The starting design was a 63-residue minibinder that sat with its second helix against the bacterial thiamine biosynthesis protein ThiF, while its strands made further contacts alongside. All structures and binding outcomes here were computed, not measured.

Target: MTHGFDLNDPLICEGIIGDGCGGGRLFMVEQNTLKAYDPTTKESHVLLEDIVKPLSISKSVCIVTVVCEDETIEFDLSAMRKI

Starting design: NPSSFYIPKLMIEKTAGGGRRVHVTFEPAESREEARREILKTLKRPDLSPTMRLFLEEVLEKL

The predicted pose of the binder on its target:
């Protein structure tokens, strides 16, 4: 857990309140790392590291999806692990 | 690092259920002043979520 964020070429999507898991948070890929940021508490949590060449990020219900140049990564917020 | 500032861009997507979802993406700004101007414009939108509003206010504060 850390405080704040660093906007250095980030991919960001929002967890919509009422859409499964992670509502009220931002999900970001920064410096090859998927993080969840809470702008109310200003706390940041690392979810996944070593993401290579990310192109886009999205979230639906409890799944955060990072599309990369060579793979697609799915992270399950309810289980807190990569699928 | 000469470009540390970003401009929010609102994107609207249609969902499978016929609703719509508003996303914010970020693109590099040419200057701090451009980023401030575009963030202030975005903060005036009535369809900006409370979560994104708090985030953009924090980004604006750090410029």

On that helix, binder F55 nestled among target F5, L7, I12, L26, M28 and Y37, flanked by binder T51, L54, E58 and V59. On the first strand, binder Y6 lay along the target's loop from L7 to P10.

The first mutant was V24T, at a second-strand valine that grazed target I12. Its predicted grip on the target loosened sharply. No reliable pose emerged, but the site may disfavor a hydroxyl in place of a methyl group.

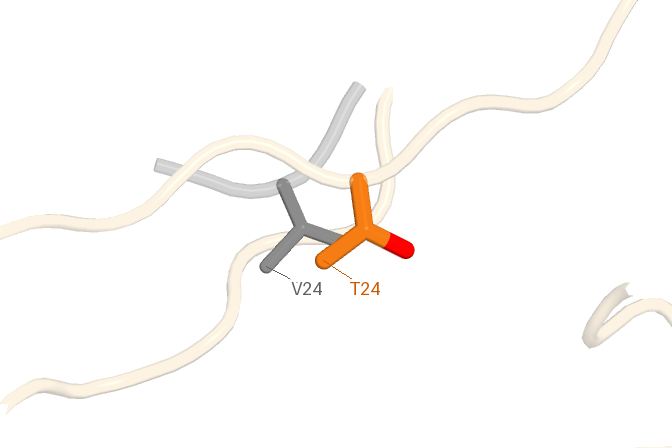
V24T, with the old side chain gray and the new one orange; target residues, otherwise blue, are too distant to be drawn. Here and below, any dashes link polar atoms that lie close in one sampled model; only those that persist from model to model count as bonds in the text.

Y6A+V22F+L54F+F55A changed the loop-binding tyrosine, a valine brushing target E14, a leucine against target P39 and T40, and the central phenylalanine. Introducing it greatly lowered predicted affinity. The binder could not be placed with confidence. Removing the aromatic rings was a plausible cause, though no mutation was isolated.

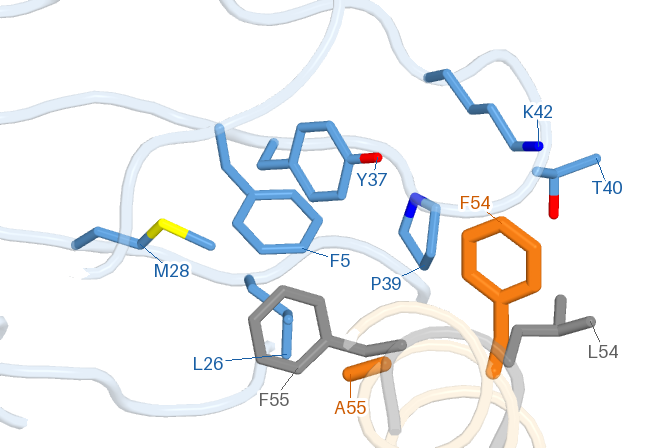
F55A and L54F, laid onto the earlier pose, near target F5, L26, M28, Y37 and P39.

In F26V+E58F+V59I+K62V, the old F26 touched target I12, the others touched target F5, and E58 also hydrogen-bonded to target Y37. The set was predicted to be highly detrimental to binding. With no dependable pose, disruption around target F5 and Y37 remained only a possible explanation.

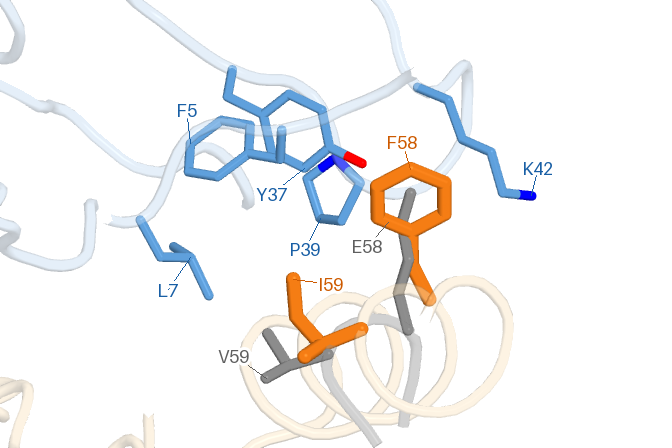
E58F and V59I beside target F5, L7, Y37 and K42.

E58L changed that glutamate alone, which rested on target F5 and K42 besides bonding to Y37. Compared with the current lead, still the starting design, it produced much looser modelled binding. No convincing pose formed. Leucine offered neither a hydrogen-bond acceptor nor a negative charge, which probably mattered beside a tyrosine and a lysine.

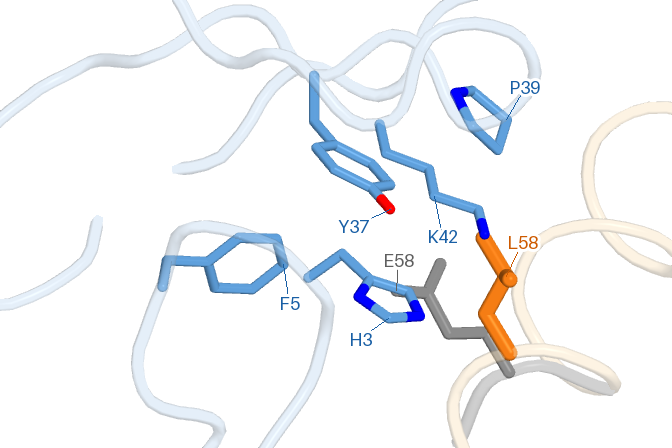
E58L near target F5, Y37 and K42.

K14V+E30I+E58D+V59I combined two positions lacking steady target contact with the same glutamate and the valine against target F5 and L7. My read of the prediction was a probable loss in affinity. Binder D58 kept the hydrogen bond and formed a salt bridge with target K42, but neither it nor I59 packed against target F5, which may explain the loss.

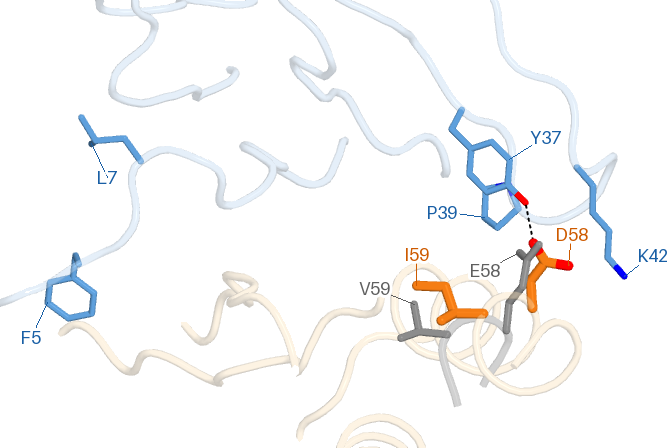
E58D and V59I with target F5, L7, Y37 and K42.

V59S altered only the valine touching target F5 and L7. Its affinity was estimated to be far lower than the current lead's. The pose became uncertain, and small, polar serine presumably suited that greasy patch poorly.

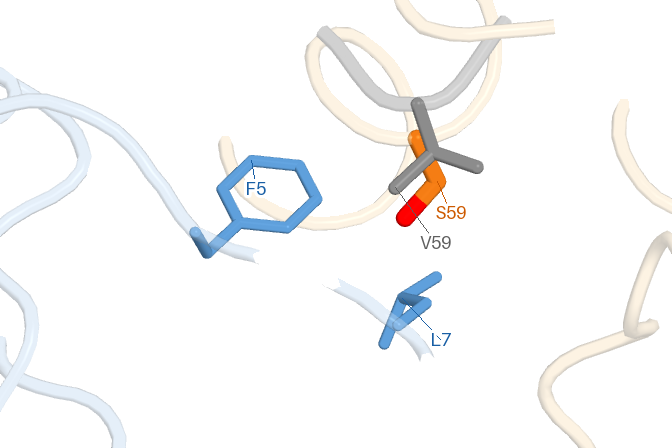
V59S, laid onto the earlier pose, beside target F5 and L7.

In S4P+V24I+T51N+L54I, the old S4 and V24 skimmed the target, T51 met target E14, G24 and P39, and L54 met target P39 and T40. The predicted grip loosened. Binder N51 bonded to the backbone of target G24, but I54 lost target T40 and binder F55 lost target M28. Lost packing may have outweighed the new contacts.

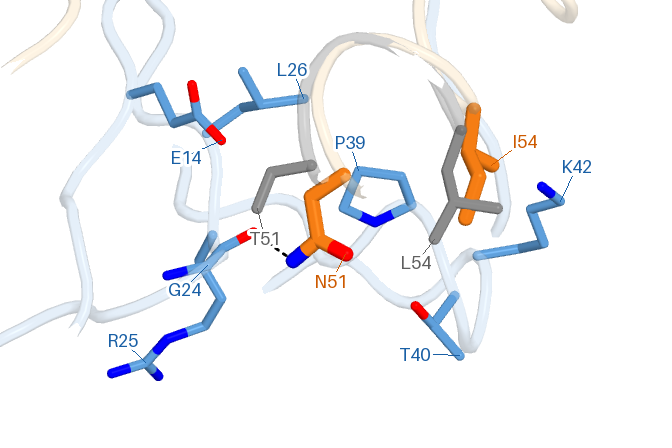
T51N and L54I near target E14, G24, P39 and T40.

V24L returned to the valine that grazed target I12. Introducing it raised predicted affinity greatly, and it became the current lead. Binder L24 packed against target I12, and their backbones hydrogen-bonded, although binder F26 lost that isoleucine and binder Y6 lost target D9. Leucine's longer reach, without branching next to the backbone, probably helped the strands pair.

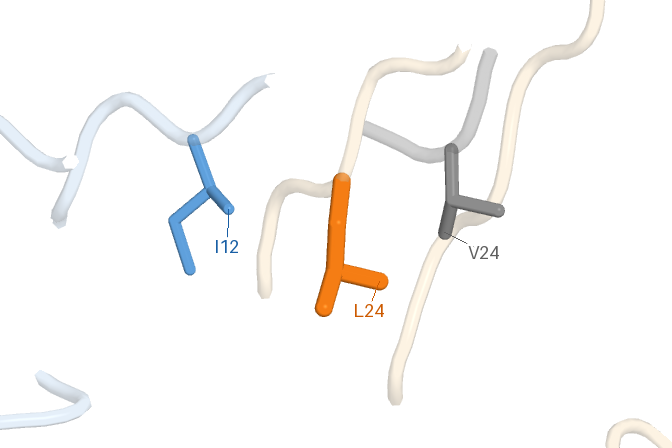
V24L beside target I12.

On that background came H23I+K41E+T51N+L54I. Binder H23 bonded to the backbone of target I57, K41 had no steady contact, and T51 and L54 both touched target P39. The set was predicted to be strongly detrimental. Binder I23 lost the hydrogen bond, and N51 traded broad packing for polar contacts with target G24 and T40; either could have contributed.

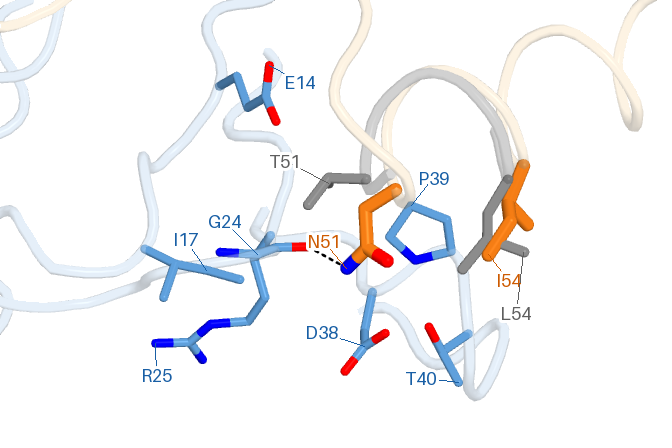
T51N and L54I among target E14, G24, R25, P39 and T40.

Y6Q+V22M+F26W+F55Y replaced two aromatics touching target L7, a valine now backbone-paired with target E14, and the central phenylalanine. It produced far looser predicted binding than the current lead. The pose shifted, and binder Y55 lost target F5. A hydroxyl may fit that largely hydrophobic pocket badly, though the other mutations clouded the picture.

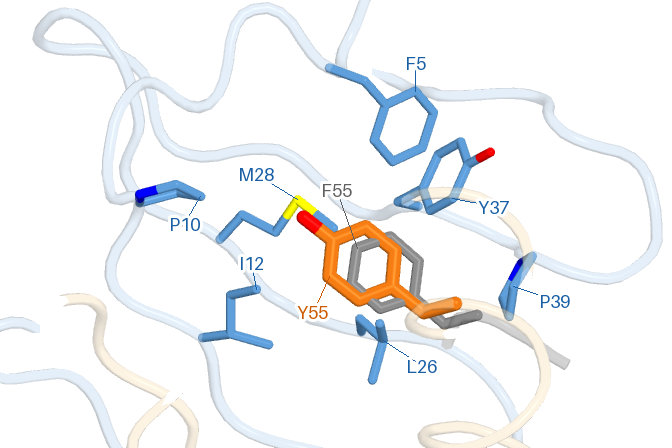
F55Y among target F5, I12, L26, M28 and Y37.

I39T changed a first-helix residue with no steady target contact. My read of the prediction was probably no real difference. Threonine made no lasting contact either, and the current lead stayed.

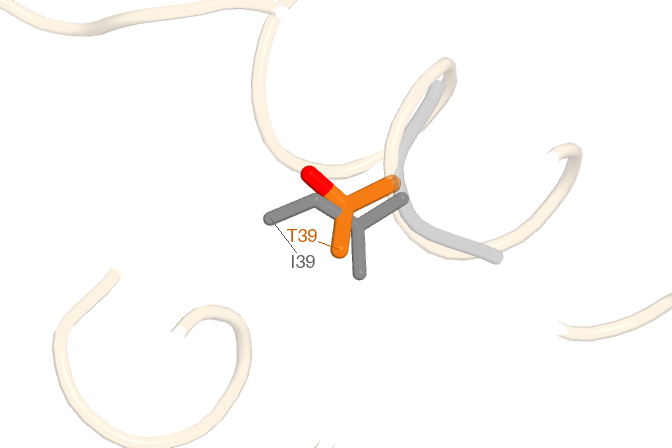
I39T, with no target residue near enough to draw.

L24I+S49Y+T51Q+M52F changed the leucine paired with target I12 and three residues near target E14, to which S49 hydrogen-bonded. Affinity was estimated to be far below the current lead's. Binder Y49 and F52 reached target I17, but the pose moved and the backbone pairings at binder positions 22 and 24 were disrupted. The added bulk may have pushed the strand out of register.

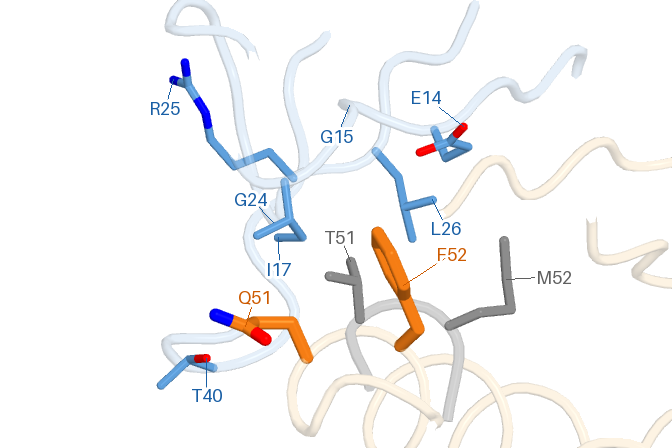
T51Q and M52F near target E14, I17, G24 and L26.

In H23Q+T25R+I39T+K41R, the old H23 touched target I57 and S58, T25 brushed target P10, and the other two lacked steady contacts. The predicted grip tightened, and all four mutations were carried into the current lead. Binder Q23 kept the bond to target I57, while binder R25 formed a salt bridge with target D9 and packed on target L11. Arginine's charge and long stem plausibly helped, but it was not tested alone.

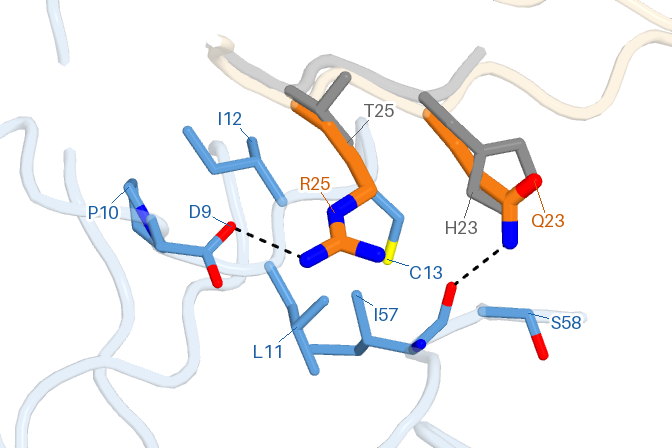
H23Q and T25R beside target D9, L11, I57 and S58.

F26W enlarged a ring then resting on target L7, P10 and I12. Introducing it sharply lowered predicted affinity. Tryptophan bonded to the backbone of target P10 but left L7, and binder R25 lost target D9 and L11. The bigger ring probably disturbed its neighbor.

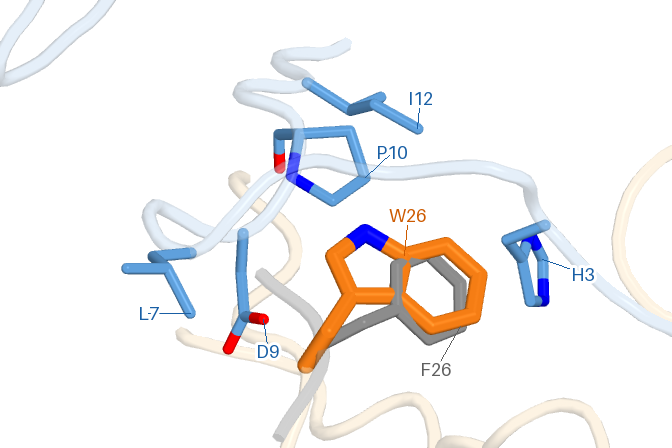
F26W near target L7, D9, P10 and I12.

L24T+R25F+T51L+F55Y altered the partners of target I12 and D9, the threonine against target G24, and the central phenylalanine. It was predicted to be severely detrimental. The binder shifted, its T24 lost the backbone pairing, the salt bridge vanished, and its Y55 again missed target F5. Binder L51 still packed broadly, so the other changes seemed likelier causes.

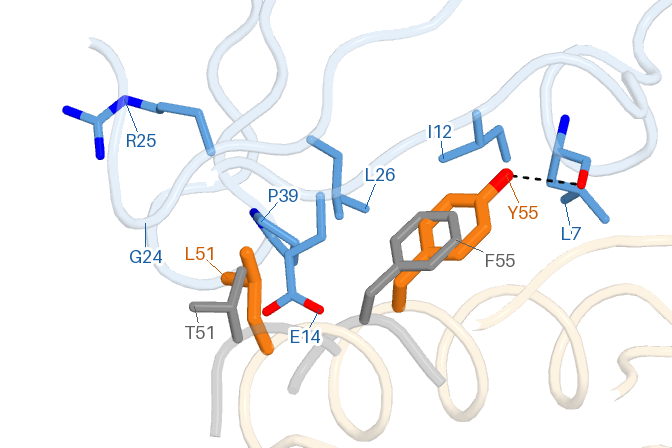
F55Y and T51L among target I12, E14, G24, L26 and P39.

In R21P+R25K+F26M+L54Q, the old residues respectively skimmed target S58, paired with target D9, lay on target I12 and its nearby loop, and touched target P39 and T40. The mutant produced much looser modelled binding than the current lead. Binder Q54 gained a hydrogen bond to target T40, but K25 lost the salt bridge despite its charge, and M26 lost target I12. Proline may also have distorted the strand.

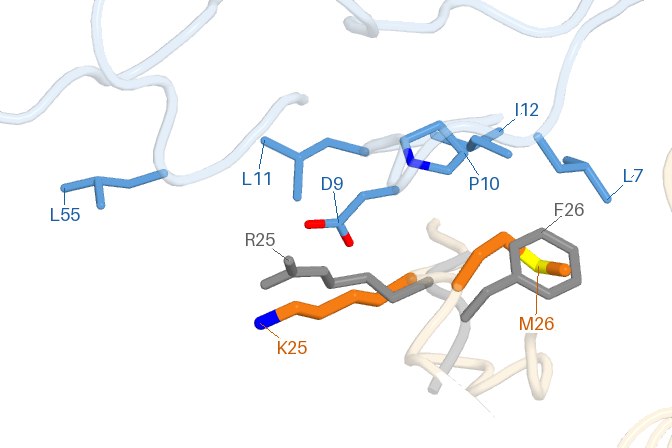
F26M and R25K near target L7, D9, P10, L11 and I12.

R20T+Q23I+L24I+L54I changed an arginine grazing target E14 and I16, along with the partners of target I57, I12 and T40. My read of the prediction was probably a large loss in affinity. Binder I24 kept its pairing here, while I23 lost its hydrogen bond and I54 lost target T40. Those losses may have contributed, but the blame could not be divided.

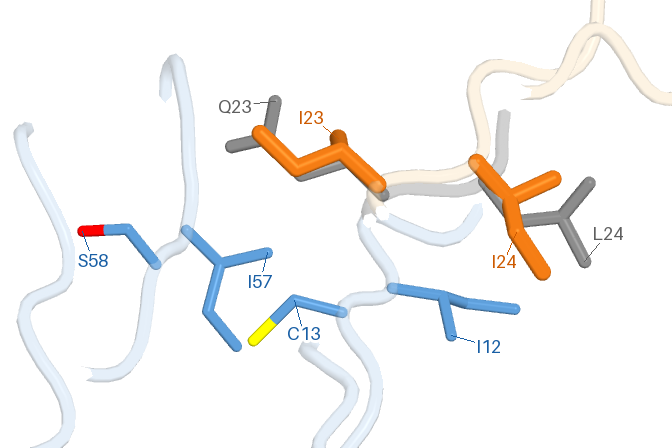
L24I and Q23I beside target I12, C13, I57 and S58.

Q23W replaced just the glutamine bonded to the backbone of target I57. Its affinity was estimated to be lower than the current lead's. Tryptophan packed on target C13 without that bond, and binder R25 lost its salt bridge, suggesting that a smaller polar side chain fitted better.

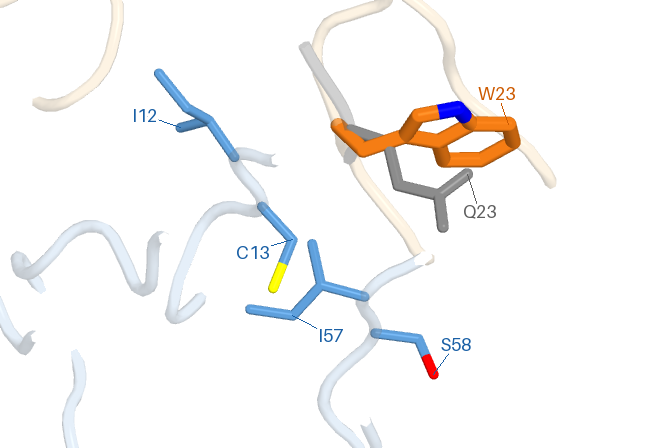
Q23W near target C13, I57 and S58.

T15V changed a first-strand threonine without steady target contact. The predicted grip neither tightened nor loosened appreciably. Valine also stayed off the interface, probably explaining the indifference, and it was not kept.

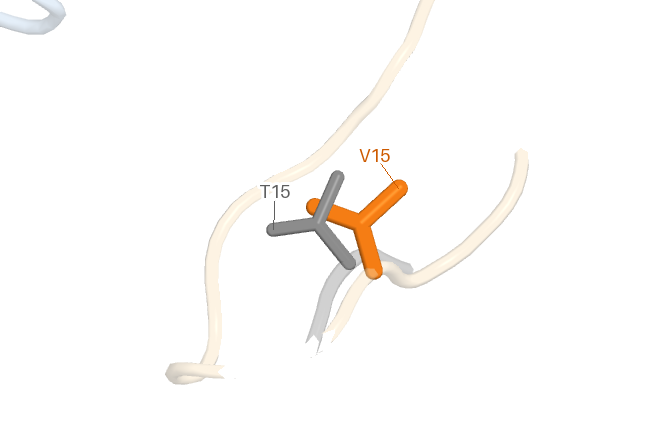
T15V, with no target residue close enough to show.

The best design overall was therefore H23Q+V24L+T25R+I39T+K41R, with a confidently modelled interface and far better predicted binding than the start.

Final design: NPSSFYIPKLMIEKTAGGGRRVQLRFEPAESREEARRETLRTLKRPDLSPTMRLFLEEVLEKL

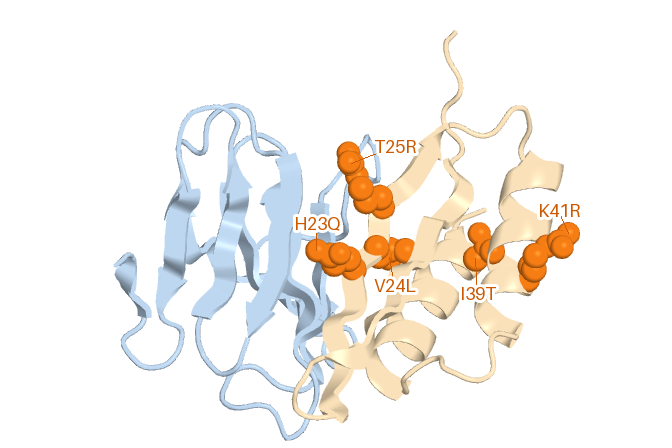
The final complex, with the target pale blue, the binder pale orange, and side chains that differ from the start as orange spheres.

The predictions favored a binder whose second strand paired with target E14 and I12 through V22 and L24, with leucine at 24 the clearest single gain. Around it, they favored a modest hydrogen-bond donor at 23 for the backbone of target I57, arginine at 25 for target D9 and L11, and phenylalanine at 26. Binder Y6 covered the adjoining target loop.

On the binder's helix, they favored phenylalanine at 55 in the hydrophobic pocket, glutamate at 58 beside target Y37 and K42, and nonpolar valine at 59 against target F5, with T51 and L54 covering target P39. The evidence for 6, 22, 51, 54 and 55 came only from combined mutations. The predictions argued against threonine at 24, serine at 59, leucine at 58 and tryptophan at 23 or 26, and more broadly against gaining new contacts at the expense of the strand pairing.